User: The target is a peptidase C39 domain-containing protein, or possibly one domain of it: MIARSPDSTAPPPAETAGPSVNGCFLDRLLLIAADRGVAGDRDRLAEQFGITGDGFSLSTVLAVAEALELRARHARVRWEDLPAHTGHLPALLIFRDGATAILDALEDCGASAGPDGDSHRVLLRNEGPPDALTERHLALDATDLGLFWAGDVILPGDPAS
The starting design is an 84-residue minibinder: SRERLRRRFERFRFSPSEFSSVEELKEAIEDFIDFLEALGILSPEIKEGFERYRDGLEEYDEKVPQRARNILKIFLNRVYERLQ

This is the structural model for those sequences.
């Protein structure tokens, strides 16, 4: 291994700066911005903000979002409170390890709620390598999402009029 | 280099969609752990995550639900991103 050593003892910046975010957040913010009609220049933004590799602060993520006109804010949102934020989707989830995902929508599970009684599921954008299944979203309930997510989300603001 | 590791990861990549049996998926996970250990890129955090997922498969009878395969897909994507 040459480019980066996986190392449990060399964490990104301390927890006082929030989670350390993987650089792939840039590509996801570009996708969210494109959904809102804002075209960004990936290479220019990566150069401007020094986005190579790993270890980016929430303030850097928010600065990039500002450059993409998202008027975003960071929030720590509990599972049960996610429905209150559907007007701001798609949004960027930041997982505990700094990986990110795009939250496209919530799926209402009212009458079809499982044994655990969840009222909704998250629909994460399927961005993995191409495969034969072609599902657009990865649907997760609270237990499943909780394996990765502790509540950190980047919520875009309302589009400019 | 990241490109060399990426090519090796893609060569040994498995798709959770190809495995519906609990036993087959557990074996695939263990093989992938061994592969990452052989490459020297398996952190304790990633290993523990795979082991928790594998152990959680015991709650299913014989078949793995699509939701559980989706979880593994997200986890695998996170591993791939750390190699970039």
């Amino acid at each position: 291994m040459i480019a980066r050593s996986p190392d449990s003892t060399a964490p990104p910046p301390a927890e006082t700066a929030g989670p350390s975010v993987n650089g792939c957040f840039l590509d996801r913010l570009l996708l969210i911005a494109a959904d809102r009609g804002v075209a960004g220049d990936r290479d220019r933004l990566a150069e401007q903000f020094g986005i190579t590799g790993d270890g980016f602060s929430l303030s850097t993520v928010l600065a990039v979002a500002e450059a993409l006109e998202l008027r975003a804010r960071h929030a720590r949102v509990r599972w049960e409170d996610l429905p209150a934020h559907t007007g701001h989707l798609p949004a960027l989830l930041i997982f505990r390890d700094g990986a990110t995902a795009i939250l496209d929508a919530l799926e209402d599970c009212g009458a079809s709620a499982g044994p655990d009684g969840d009222s909704h599921r998250v629909l994460l954008r399927n961005e993995g390598p191409p495969d034969a299944l072609t599902e657009r979203h990865l649907a997760l309930d609270a237990t499943d999402l909780g394996l990765f997510w502790a509540g950190d989300v980047i919520l875009p603001g309302d589009p400019a009029s | 280099s990241r490109e060399r590791l990426r090519r090796r990861f893609e060569r040994f990549r498995f798709s959770p969609s190809e495995f519906s049996s609990v036993e087959e998926l557990k074996e695939a996970i263990e093989d992938f752990i061994d592969f990452l250990e052989a490459l020297g890129i398996l952190s304790p955090e990633i290993k523990e995550g795979f082991e928790r997922y594998r152990d959680g498969l015991e709650e299913y009878d014989e078949k793995v639900p699509q939701r559980a395969r989706n979880i593994l897909k997200i986890f695998l994507n996170r591993v791939y991103e750390r190699l970039q």
How does it sit?

Reply: Mainly on its fourth helix. Binder I71, I74 and F75 cover a hydrophobic target patch formed by F95, L138, L140, L147 and F148. Around it are salt bridges from binder to target: R67 to D141 and D144, K73 to D131, R78 to D97, and E81 to R28. All structures and binding outcomes here are computed predictions, not observations.

User: Does the binder change N70→Q weaken binding?

Reply: No, it is predicted to strengthen it. On helix 4, Q70 keeps asparagine's contact with target L138 and adds a hydrogen bond to the backbone of target A139, plausibly through its longer reach. The pose shifts, and binder P16 replaces S17 against target L133. This becomes the running best.

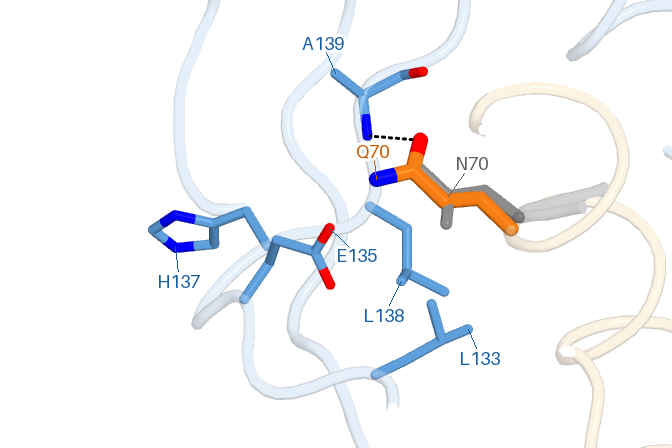
N70→Q, old side chain gray and new orange, with target L133, E135, H137, L138 and A139 in blue. The close-ups each come from a single predicted structure, whose polar contacts are dashed; the text goes by what most predictions agree on, which may be fewer bonds.

User: Assume R69→L is added. Is binding predicted to drop?

Reply: Yes, sharply. Binder R69, on helix 4, only grazes target L133, yet the variant has no reliable placement. The contacts don't explain this.

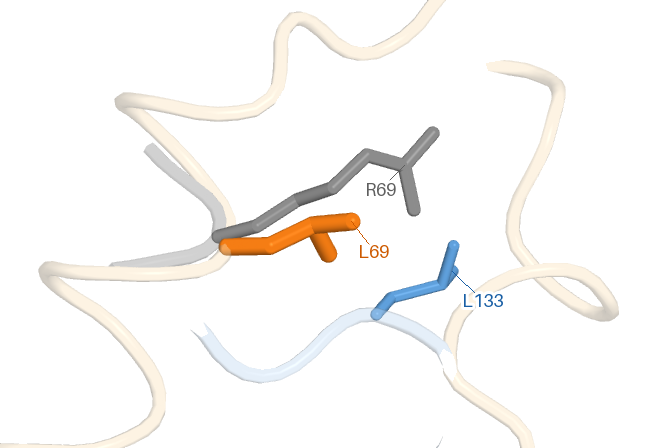
R69→L beside target L133.

User: Is binding enhanced by R13→I?

Reply: No, predicted binding is diminished. This helix 1 position trades a faint contact with target P129 for one with D131. Binder F14 gains target P129 while binder P16 loses target L133, perhaps a poor exchange.

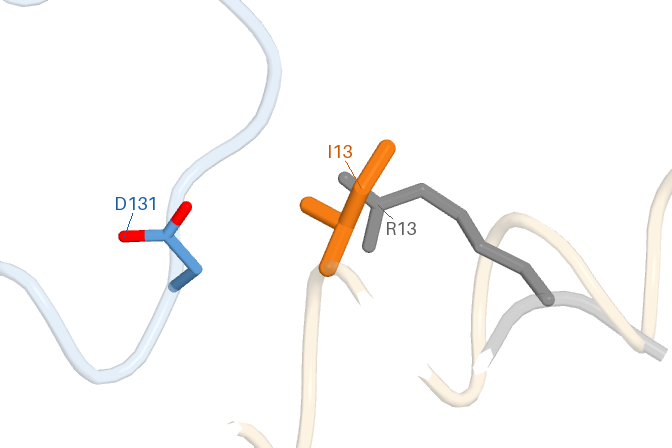
R13→I near target D131, with the old binder laid onto the new pose.

User: Does E81→M weaken binding?

Reply: Yes, greatly, in the prediction. On helix 4, E81 rests against target C24 and pairs with target R28. Neutral methionine cannot keep that salt bridge, which may be why no convincing pose emerges.

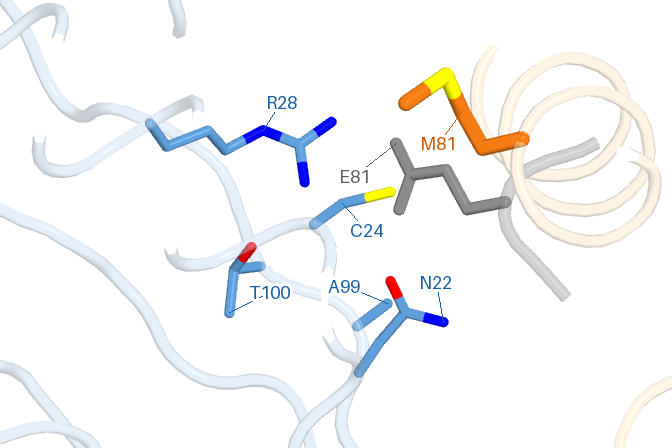
E81→M among target N22, C24, R28, A99 and T100.

User: With Q70→F + F75→V, is binding predicted to drop?

Reply: Yes, steeply, and the pose becomes uncertain. Phenylalanine cannot make Q70's hydrogen bond to target A139, and valine has less reach than F75 toward target F148. Either helix 4 change could be responsible.

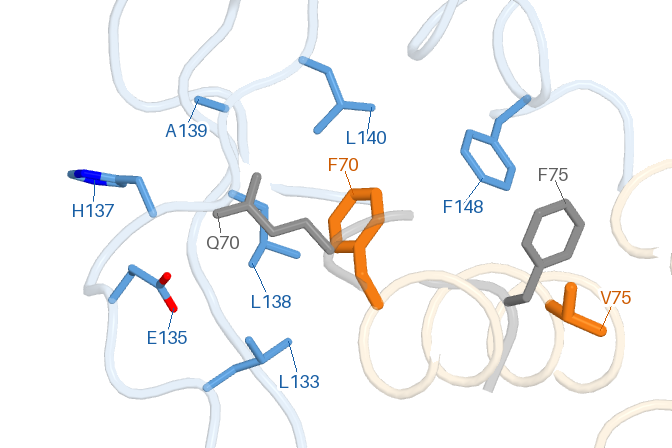
Q70→F + F75→V laid onto the earlier pose, near target L138, A139 and F148.

User: Is binding enhanced by S17→I + K73→T?

Reply: No, it is predicted to be much diminished, with no dependable pose. Binder loop residue S17 only brushes target A132, but K73, on helix 4, hydrogen-bonds to target N126 and forms a salt bridge with D131. Threonine lacks lysine's length and charge, a plausible cause that this trial doesn't isolate.

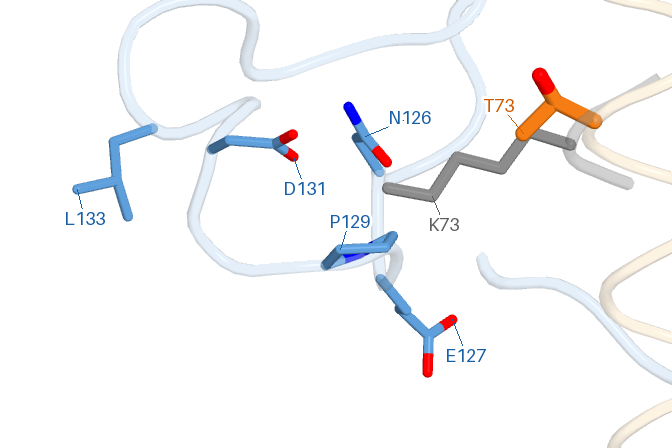
K73→T with target N126, E127, P129, D131 and L133.

User: Does R69→K + K73→L weaken binding?

Reply: Yes, predicted binding falls heavily, and the binder's placement is unclear. Lysine preserves the charge at 69, near target L133, but leucine at 73 can bond with neither target N126 nor D131. That again suggests K73 matters, though it is not changed alone.

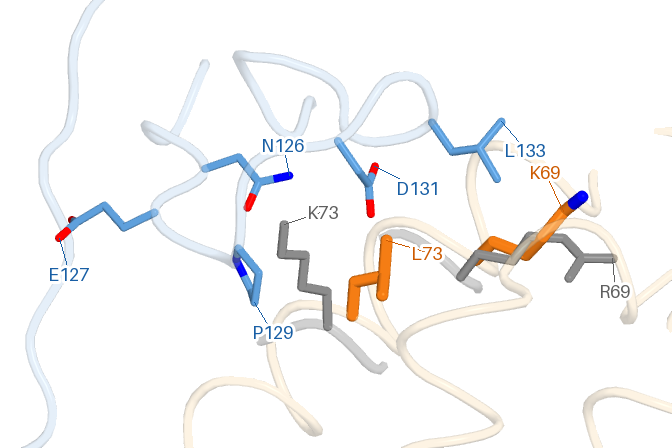
R69→K + K73→L near target N126, D131 and L133.

User: Assume I74→K is introduced. Is binding predicted to drop?

Reply: Yes, by a lot. Binder I74 nestles among target F95, L138, L140 and F148. Lysine would bury a charge in that greasy patch, probably why the variant finds no settled pose.

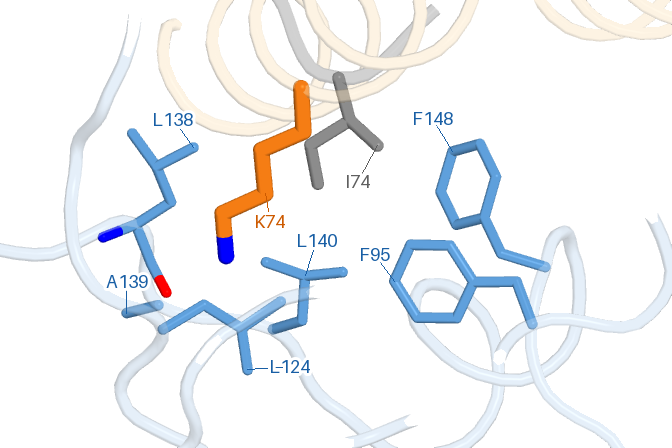
I74→K laid onto the earlier pose, among target F95, L138, L140 and F148.

User: Is binding enhanced by S17→N + I71→L?

Reply: Yes, it is predicted to be enhanced. Where serine skimmed target A132, N17 hydrogen-bonds to its backbone and lies against it and L133. In the running best, binder I71 touches only target D144, whereas L71 also reaches L147 and F148. Binder Y80 gains target P129 too. Either change may help, and both join Q70 in the running best.

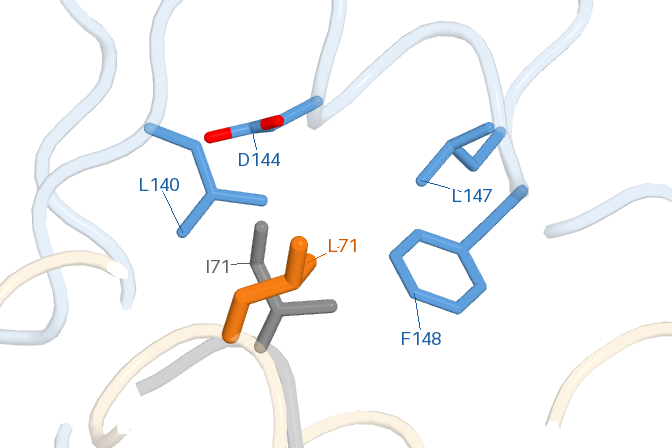
I71→L with target L140, D144, L147 and F148.

User: Does R13→I + P65→I weaken binding?

Reply: Yes, the predicted loss is large, with no trustworthy pose. Binder R13 lightly touches target P129 and P130, and binder P65 has no lasting contact. R13→I was already unfavorable alone, and losing proline may also loosen the loop before helix 4.

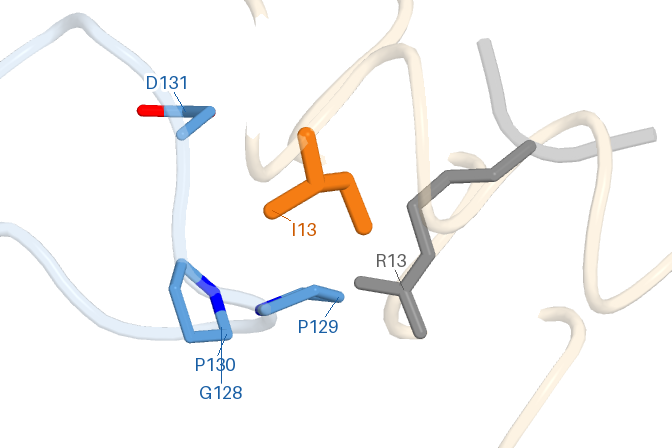
R13→I laid onto the earlier pose, beside target G128, P129, P130 and D131.

User: With R13→I + I74→V, is binding predicted to drop?

Reply: Yes, sharply, leaving the pose unresolved. The binder loses the arginine near target P129 and P130, and valine trims a carbon from the side chain touching target L138 and F148. This trial cannot separate the two effects.

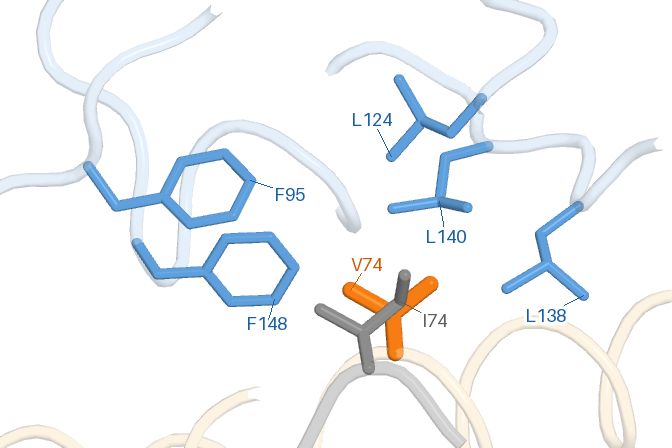
I74→V among target F95, L124, L138, L140 and F148.

User: Is binding enhanced by R78→A + Y80→K?

Reply: No, computed binding is greatly diminished, without a clear pose. Alanine gives up R78's salt bridge to target D97 and its contacts with A99 and F148. Lysine replaces the ring lying against target P129. Either helix 4 loss could matter.

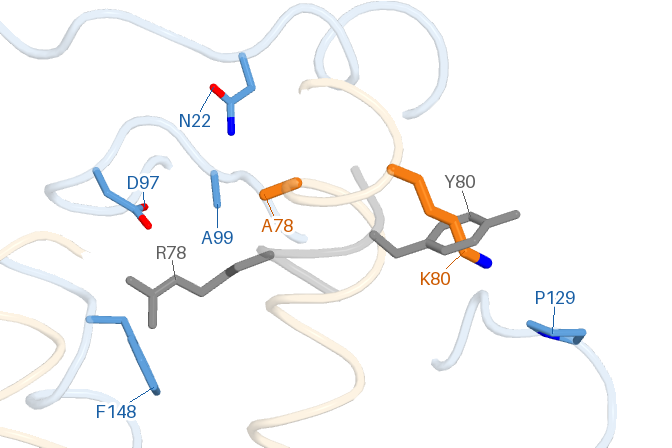
R78→A + Y80→K with target N22, D97, A99, P129 and F148.

User: Does L71→R weaken binding?

Reply: Yes, severely, according to the model, which offers no firm placement. Arginine might pair with target D144, but leucine also touches target L147 and F148, which probably favor a nonpolar neighbor.

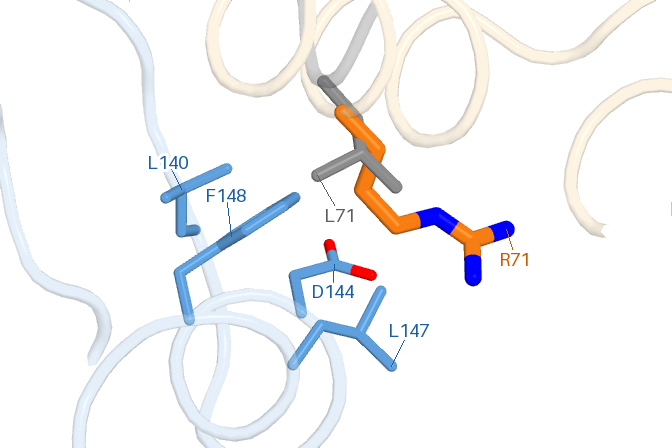
L71→R beside target L140, D144, L147 and F148.

User: Assume F9→H + I74→V is introduced. Is binding predicted to drop?

Reply: No, it is predicted to rise, and both changes enter the running best. Where I74 touched target L138 and F148, V74 meets F95, L140 and F148, although binder R67 loses its salt bridge to target D144. Binder position 9, on helix 1, makes no persistent target contact before or after. Valine may fit the patch better, but it fared badly alongside R13→I, and histidine could act indirectly, so neither change gets sole credit.

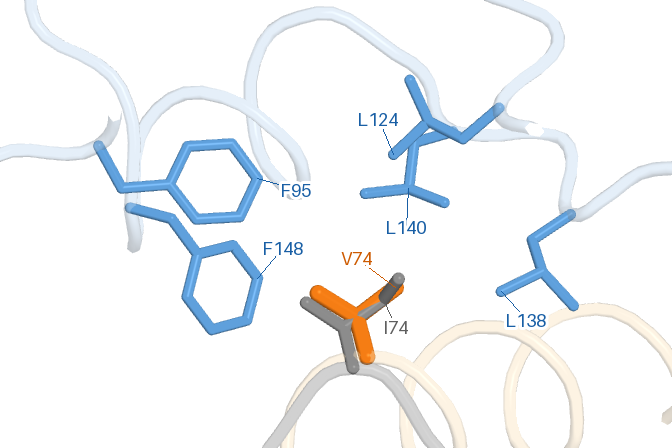
I74→V with target F95, L124, L138, L140 and F148.

User: Is binding enhanced by P16→V?

Reply: No, it is predicted to be diminished. This loop proline grazes target D131, while valine holds no steady contact. The pose shifts: binder R13 bonds to target N126 and binder R67 to target D141 and D144, but binder K73 loses its hydrogen bonds to target N126 and E127, and binder Q70 leaves target L133. Proline's rigidity may help hold the earlier arrangement.

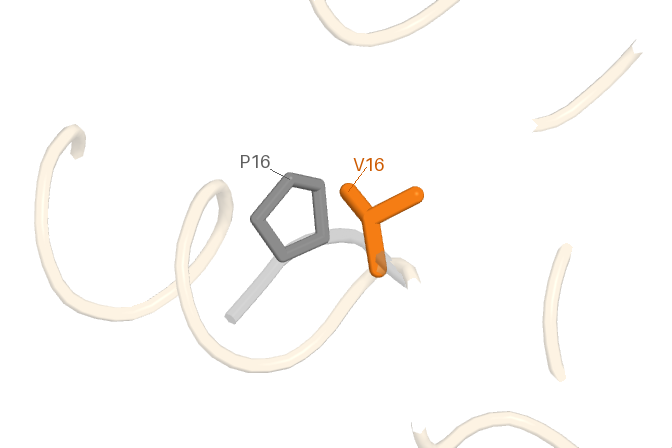
P16→V, with the old binder laid onto the new pose and no target residue close enough to draw.

User: Which design is best overall?

Reply: The one carrying F9→H + S17→N + N70→Q + I71→L + I74→V. It has a confidently modelled interface and is predicted to bind far better than the start.

Its sequence is: SRERLRRRHERFRFSPNEFSSVEELKEAIEDFIDFLEALGILSPEIKEGFERYRDGLEEYDEKVPQRARQLLKVFLNRVYERLQ

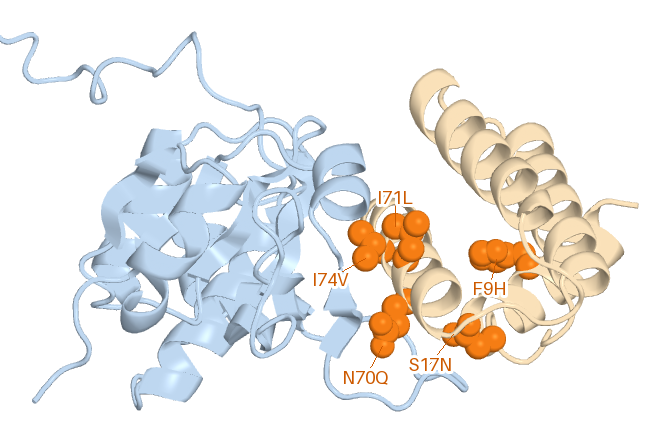
The final complex, target pale blue and binder pale orange, with side chains that differ from the start as orange spheres.

User: What does this target want from a binder?

Reply: The predictions favor a helix with a nonpolar center: binder L71, V74 and F75 against target F95, L140, L147 and F148. Around it they favor long polar side chains: Q70 reaching the backbone of target H137 and A139, positive K73 for target D131 and N126, positive R78 and R82 for target D97, and negative E81 for target R28. At the edge, binder N17 and Y80 meet the target loop holding P129, A132 and L133.

They disfavor positive charge at binder positions 71 and 74, and losing the acid at 81. Replacing K73 or R78 also looks costly, though that evidence comes from paired changes. Light contact does not make a position free to change: aliphatic replacements for binder R13, P16 and R69 each lower predicted binding.